The target is a cupin domain-containing protein from Bacteroides fragilis: MHNIIRELSEITAMPTVHGIGLKRVLLYSNETVSAITQIAVTQLRSGESVEMHIHKTMDEHYIFLEGEAIMFLNDEKHICKNGTYILVCSGTEHSLEALTDIKFITIGVAY

The starting binder is a nanobody (VHH): EVQLVESGGGVVQPGGSLRLSCVASRILSKDDVRAWYRQTPGNQRDWLATILNPDELLYADSVKGRFTVSRDNAKNTVYLQMNSLRPEDTALYYCRDLGPKYWGQGTLVTVSS

Computed backbone of the complex, before any changes:
Amino acid sequence: MHNIIRELSEITAMPTVHGIGLKRVLLYSNETVSAITQIAVTQLRSGESVEMHIHKTMDEHYIFLEGEAIMFLNDEKHICKNGTYILVCSGTEHSLEALTDIKFITIGVAY
Amino acid sequence: EVQLVESGGGVVQPGGSLRLSCVASRILSKDDVRAWYRQTPGNQRDWLATILNPDELLYADSVKGRFTVSRDNAKNTVYLQMNSLRPEDTALYYCRDLGPKYWGQGTLVTVSS
Repeated sequence: MHNIIRELSEITAMPTVHGIGLKRVLLYSNETVSAITQIAVTQLRSGESVEMHIHKTMDEHYIFLEGEAIMFLNDEKHICKNGTYILVCSGTEHSLEALTDIKFITIGVAY
Repeated sequence: EVQLVESGGGVVQPGGSLRLSCVASRILSKDDVRAWYRQTPGNQRDWLATILNPDELLYADSVKGRFTVSRDNAKNTVYLQMNSLRPEDTALYYCRDLGPKYWGQGTLVTVSS
């Protein structure tokens, strides 16, 4: 078992897979034997969004740190602000709309 | 194709009021979510207010207490009532539908003496 220590400020922000927003990955799946697929910090600018999508083989944990957003979960709408935690279960359609600039942590966990 | 049309902008003195309207060309999904943004030259759009449901309203701290968002479903229209206007409220004001992610073309508000 190997300890990993990283400073978020030293991680290069990269465009997300969708080209929207900037992501700093703290942990990749190949760096752990746990079911964690990724731990990352993502930033979106006001008016940016993550398109509706589904993860069929993992849960996603969202921890909102800054700003305000609306998360759409299937047919539901939820306000996201500093301190909001959302577990997105596998099979749930979800999208995220940034009202302000936002920053949040995501943790992916595979089945 | 959906179009959002903002109107009601104009020139007003500090302390004045304006009411902006945002009309959608078609009824979108039920419980559509509309938001107001504004933009000054050289800057990003700033979020101002969102109406999620008939009684669920969100406001940016910068406008809370001065701006009020409301909806008239029969007219497919969302309003932004702006009171106690200040010179820093001068901007191009945009309406956005958060479901299908459409933007309007904007309506100009100028606050100057």

The site is a patch of strands and adjoining loops. Target I70, F72 and I79 offer hydrophobic surface beside K77, while G47, S49, E51 and E97 offer backbone and polar groups. The binder meets them with all three CDRs, and its framework reaches target S46, G47, E68 and A98 to D101.

Numbering is sequential along each chain, not by an antibody scheme. All structures and binding outcomes here are computed, with no measurements behind them.

## Round 1: L52→V, E56→T

Carrying these CDR2 edits, the binder is predicted to bind about as well as the starting design, which remains the working design. V52 keeps the backbone hydrogen bond to target K77 but loses leucine's packing against I70, K77 and I79, and T56 only grazes I79. Binder N53 loses its hydrogen bond to K77, while binder L98 gains contact with F72, which may partly compensate.

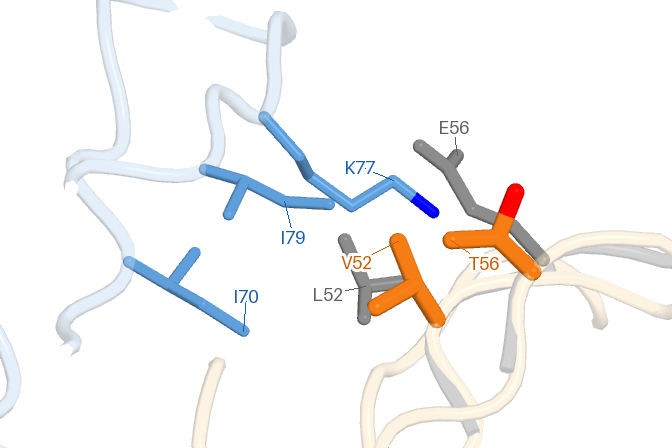
L52→V and E56→T near target I70, K77 and I79, with old side chains gray, new ones orange and target residues blue. In every panel, a dashed line is a polar contact in that particular model; only those that persist from model to model count as bonds in the text.

## Round 2: D31→T, V33→T, E56→D

The modelled interface after these edits is plausibly less stable, and they are dropped. The variant has no reliable pose, so only the old contacts offer clues. In CDR1, D31 bonds to target K77 through backbone, and V33 rests against F72 and K77, where threonine's hydroxyl may suit less well than a methyl. Aspartate also shortens the side chain that meets target I79.

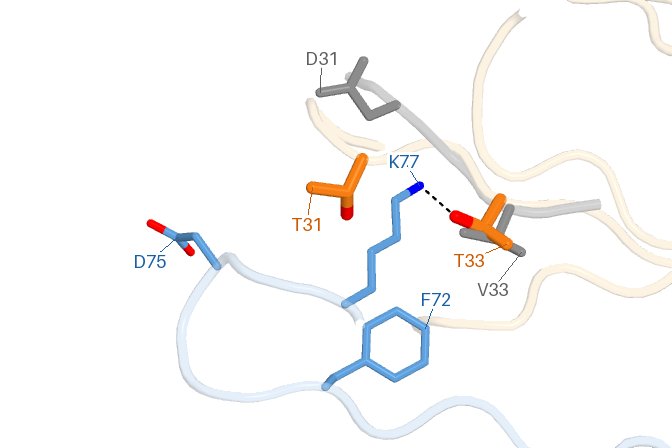
V33→T and D31→T near target F72, D75 and K77.

## Round 3: E56→V, R96→W, L98→Q

I'd call this set a heavy loser for predicted binding, and it is discarded. No dependable pose emerges. In CDR3, R96 forms a salt bridge with target E97 and a hydrogen bond to the G47 backbone, and tryptophan cannot supply that charge. The other edits alter side chains lying against target I79 and E97, so the blame cannot be assigned.

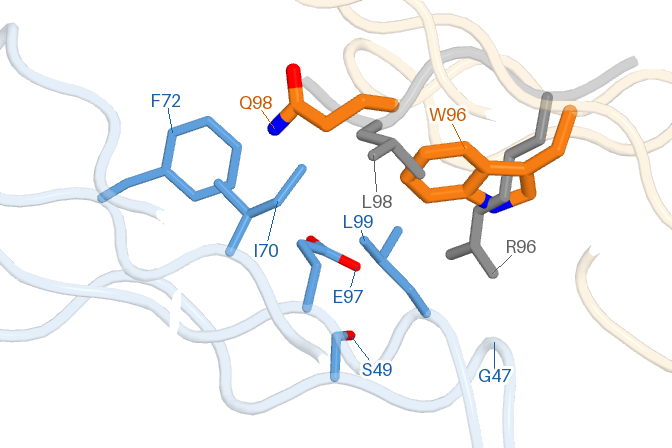
R96→W and L98→Q near target G47, I70, F72 and E97.

## Round 4: L58→V, R96→Y

The likely effect of this pair is that binding gets much weaker, so the working design stands. Tyrosine removes the positive charge facing target E97, and valine shortens the CDR2 side chain that meets I79. Either could matter, and the variant's placement is too uncertain to say which.

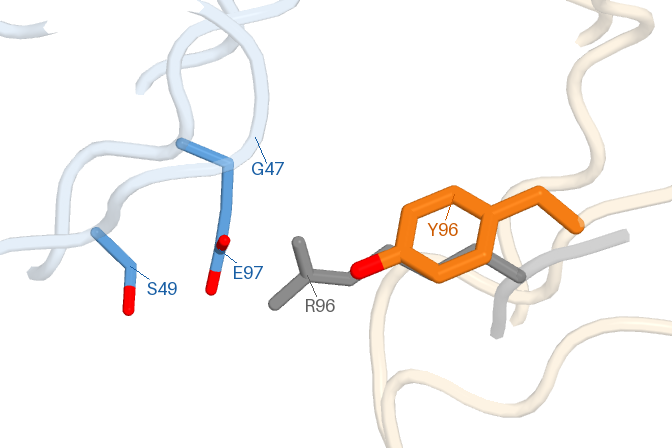
R96→Y near target G47, S49 and E97.

## Round 5: T50→V, R96→F, K101→R

With these edits, the binder is greatly impaired in predicted binding, and none is kept. Its pose is unresolved. T50 in CDR2 only brushes target L99, and arginine preserves the charge that K101 in CDR3 pairs with target E51. Phenylalanine can make neither of R96's polar interactions, making it the natural suspect, though it is not tested alone.

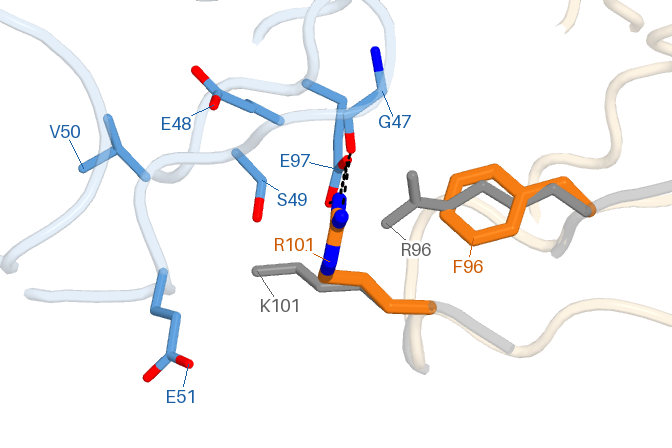
K101→R and R96→F near target G47, S49, E51 and E97.

## Round 6: D31→N, L58→S, K101→R

The computed interface is plausibly less stable, and the set is rejected. Asparagine could in principle keep the backbone bond to target K77, and arginine the salt bridge to E51. Serine gives up the hydrophobic bulk that L58 sets against target I79, a possible cause that cannot be checked without a trustworthy pose.

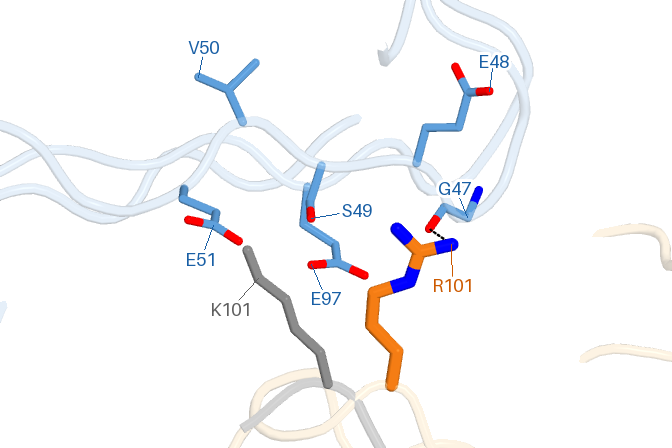
K101→R near target S49, E51 and E97.

## Round 7: T50→K, L98→G, K101→D

I'd call these edits a major loser in the prediction, and they go no further. Aspartate puts a negative charge where lysine pairs with target E51, glycine removes the side chain lying against E97, and K50 brings a charge near hydrophobic L99. All are possible liabilities, but no clear binding geometry emerges to separate them.

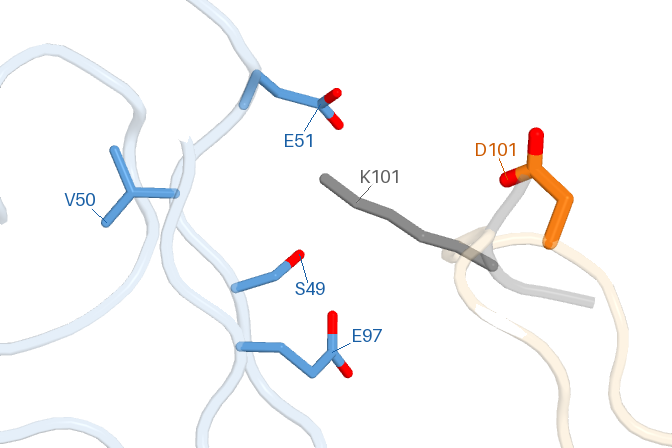
K101→D near target S49, E51 and E97, with the variant laid onto the earlier design's pose.

## Round 8: V33→W, T50→W, N53→Q

The expected effect is that binding gets far weaker, and the working design is unchanged. The variant cannot be placed with confidence. Tryptophans may crowd the spaces that small side chains occupy beside target F72, K77 and L99. Glutamine also lengthens the CDR2 amide that hydrogen-bonds to K77.

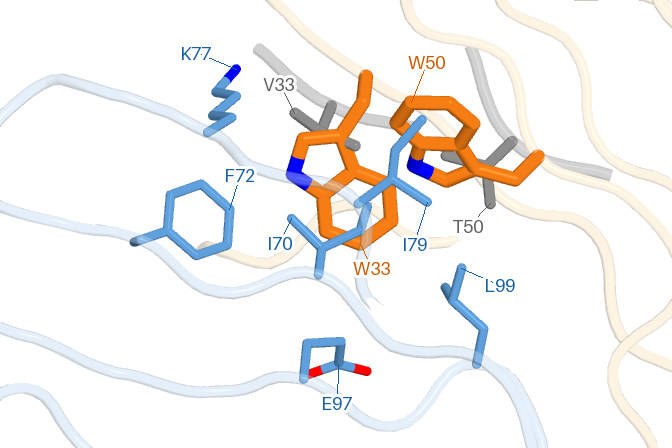
V33→W and T50→W near target I70, F72, K77 and L99.

## Round 9: L52→F, L98→T, K101→Q

Carrying this trio, the binder is predicted to be severely impaired in binding, so it is set aside. Phenylalanine may fit poorly where leucine nestles among target I70, K77 and I79. Threonine offers less surface to E97, and glutamine cannot form a salt bridge with E51. With no credible pose, these remain inferences.

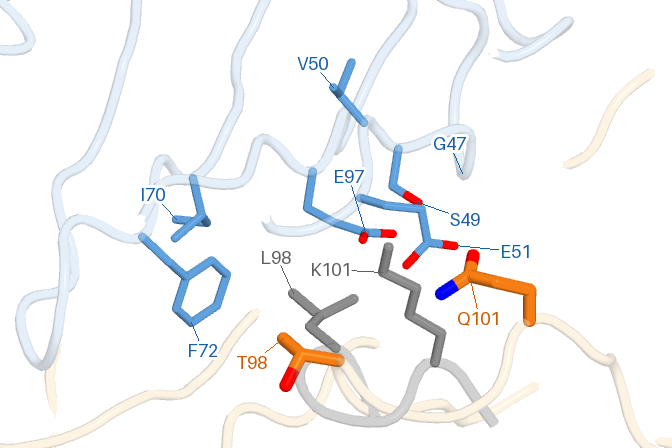
K101→Q and L98→T near target E51, F72 and E97, with the variant laid onto the earlier design's pose.

## Round 10: T50→I, L58→F, L98→A

The predicted interface is plausibly far less stable, and the edits are dropped. The new side chains are all nonpolar, but they add bulk near target L99 and I79 and remove it beside E97. No firm pose results, which hints that shape matters here as well as hydrophobicity.

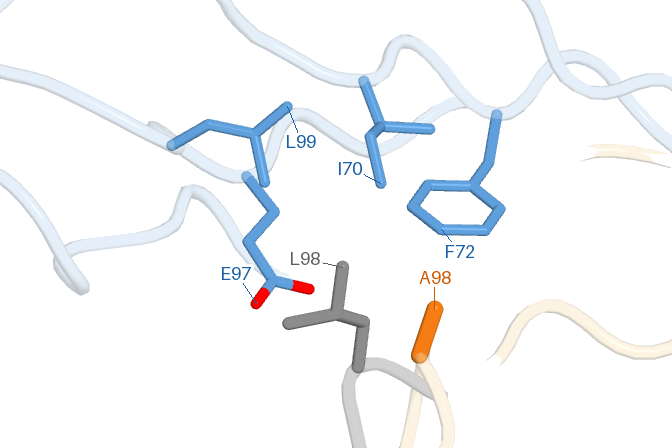
L98→A near target I70, F72, E97 and L99.

## Round 11: L52→I, L58→I

I'd call this pair a loser for predicted binding, and both leucines stay. Each touches target I79, and L52 also meets I70 and K77. Isoleucine has the same size but branches closer to the backbone, which may spoil the fit. The variant's pose is too doubtful to confirm that.

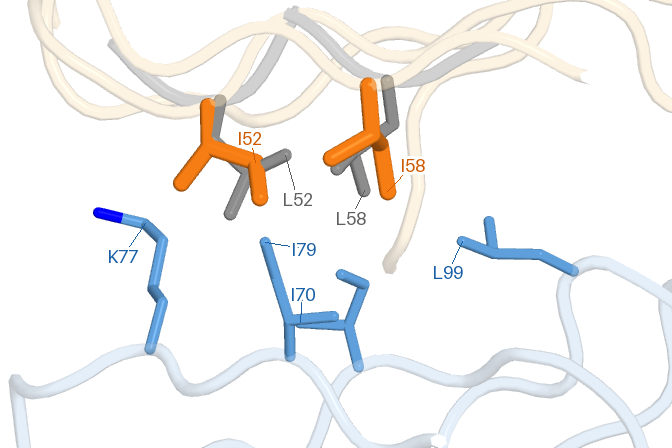
L52→I and L58→I near target I70, K77 and I79.

## Round 12: L58→I, R96→N

The likely effect is that binding gets much weaker, and neither edit is kept. The pose is again uncertain. Besides the reshaped side chain at target I79, asparagine is neutral and probably too short to bridge G47 and E97 as arginine does. Aromatic and polar replacements for R96 have now accompanied large predicted losses, though always alongside other edits.

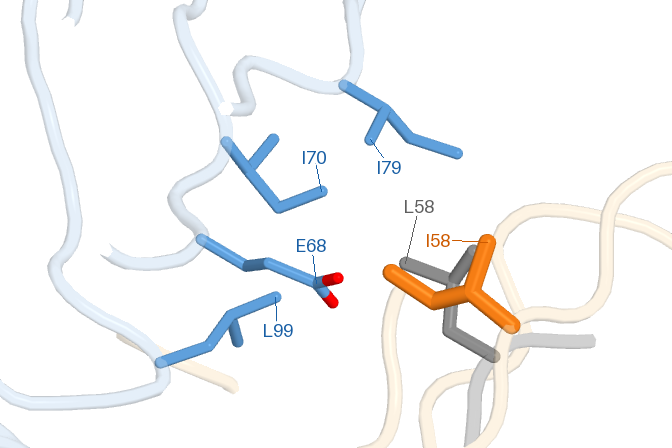
L58→I near target E68, I70, I79 and L99.

## Round 13: L58→I, L98→D

With this pair, the binder is greatly impaired in modelled binding, and the working design stands. Aspartate replaces a leucine lying against target E97, so charge repulsion and lost packing are both plausible. There is no reliable pose, and L58→I may share the blame.

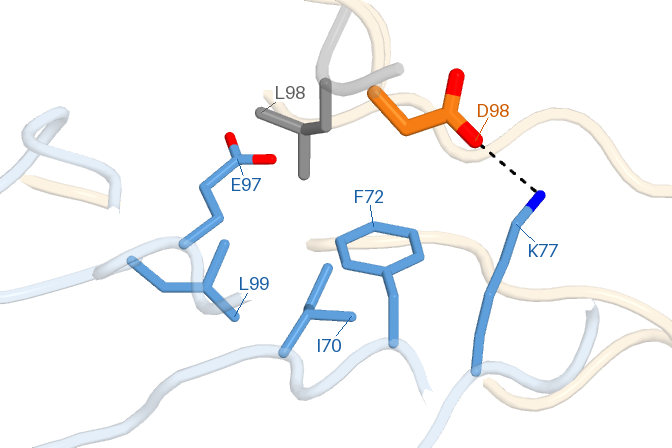
L98→D near target I70, F72 and E97.

## Round 14: L52→I, L58→I, L98→G

The modelled interface is plausibly far less stable, and the set is discarded. This is round 11 plus L98→G, and the larger loss points to a cost from glycine in that background. Neither variant docks convincingly, but lost contact with target E97 or a floppier CDR3 could explain the difference.

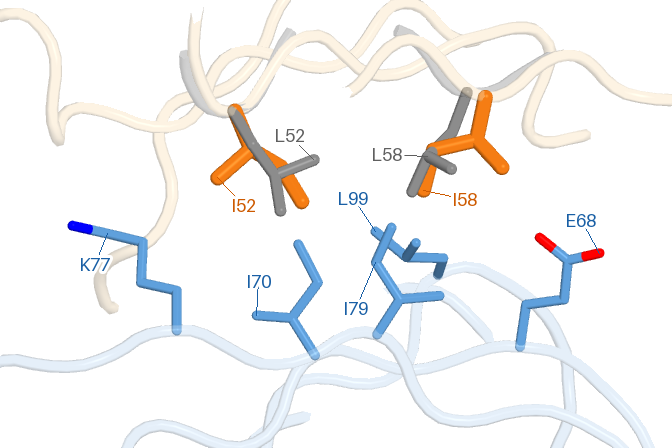
L52→I and L58→I near target I70, K77 and I79.

## Round 15: D31→N, G99→Q, K101→H

I'd call this set a big winner for predicted binding, and it becomes the working design. G99 in CDR3 has no steady contact, whereas Q99 lies against target M52 and F72 and hydrogen-bonds to S95. H101 trades the salt bridge to target E51 for hydrogen bonds and packing with S49 and E51. N31 loses the backbone bond to K77 and only skims F72, D75 and K77.

Nearby, binder R96 gains a hydrogen bond to the target A98 backbone, and binder L98 now meets I70 and F72. The broader CDR3 contact probably drives the gain, although no edit is isolated.

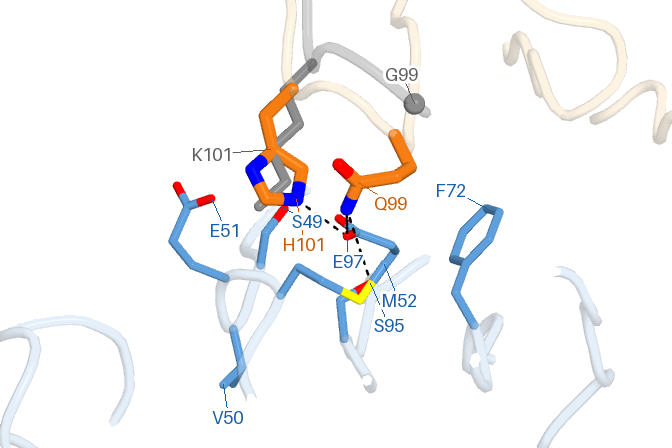
K101→H and G99→Q near target S49, E51, M52, F72 and S95.

## Round 16: V33→I, L52→V

The likely effect is that binding gets weaker than in the new working design, so both edits are dropped. I33 meets target F72 and K77 just as valine does. V52 keeps I79 and gains packing and a backbone bond with K77, but loses I70. That loss may matter, yet L52→V also gives up I70 in round 1 with no net cost, so the contacts do not fully explain the result.

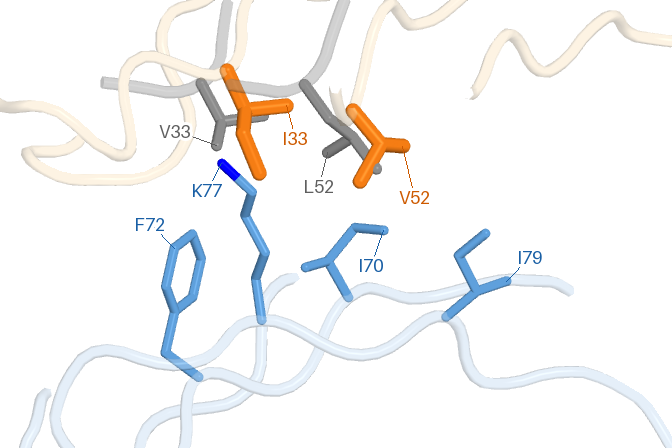
L52→V and V33→I near target I70, F72, K77 and I79.

## Round 17: D32→S, H101→Q

Carrying these edits, the binder is essentially unchanged in predicted binding, and the working design stays. Position 32 in CDR1 has no steady contact either way. Q101 gives up histidine's hydrogen bonds to target S49 and E51 and only brushes G47, E48, S49 and E97. This suggests that those bonds are dispensable here.

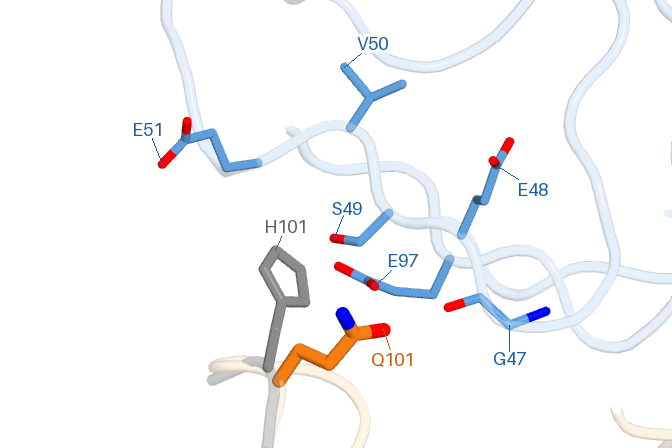
H101→Q near target G47, E48, S49, E51 and E97.

## Round 18: N53→S, H101→N

The computed interface after these edits is plausibly more stable, and both are carried forward. N53 by now only grazes target K77, and serine makes no steady contact. N101 lets go of E51, stays against S49 and hydrogen-bonds to the target G47 backbone. The short amide may suit that backbone better, though N53→S could also contribute.

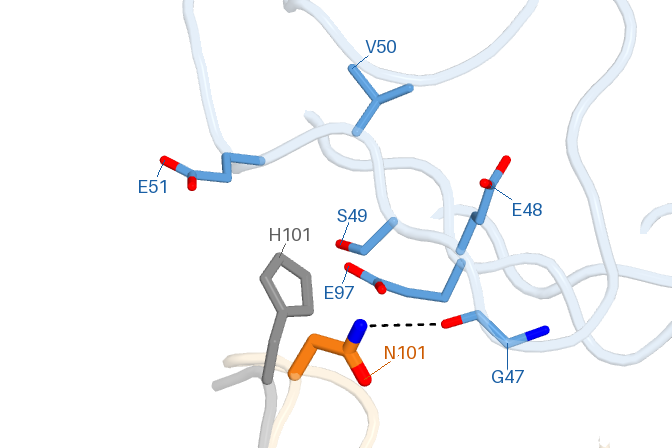
H101→N near target G47, S49 and E51.

## What the target wants

The best design carries D31→N, N53→S, G99→Q and K101→N. It is predicted to bind far better than the start, with a confidently modelled interface: EVQLVESGGGVVQPGGSLRLSCVASRILSKNDVRAWYRQTPGNQRDWLATILSPDELLYADSVKGRFTVSRDNAKNTVYLQMNSLRPEDTALYYCRDLQPNYWGQGTLVTVSS

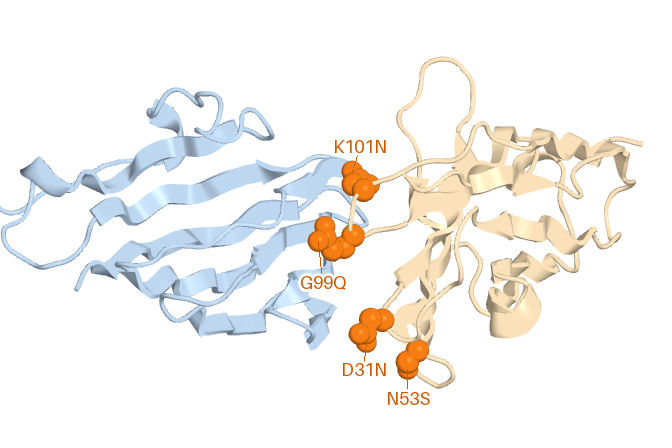
The final complex, with the target pale blue, the binder pale orange and side chains that differ from the start as orange spheres.

The predictions favor a CDR3 that spans the polar and hydrophobic parts of the site. Keep binder R96, whose long, charged side chain pairs with target E97 and which bonds to the G47 and A98 backbones. Keep L98 against target I70, F72 and E97. Glutamine at binder 99 extends coverage to target M52 and F72, and a small neutral amide at binder 101 suits G47 and S49. A salt bridge to E51 appears unnecessary.

They also favor modest aliphatic side chains around the hydrophobic patch: binder V33 at target F72 and K77, L52 at I70 and I79, and L58 at I79. Binder Y37, Q44, R45, W47 and W103 provide framework contacts with target S46, G47, E68 and A98 to D101, and are never varied.

Avoid, on these predictions, replacing R96, shrinking L98 or making it polar, putting aromatics at binder 33, 50, 52 or 58, and placing acids opposite target E51 or E97. Even swapping the CDR2 leucines for isoleucine is disfavored. These cautions come from combined edits, so they are firmer for the combinations than for any single residue.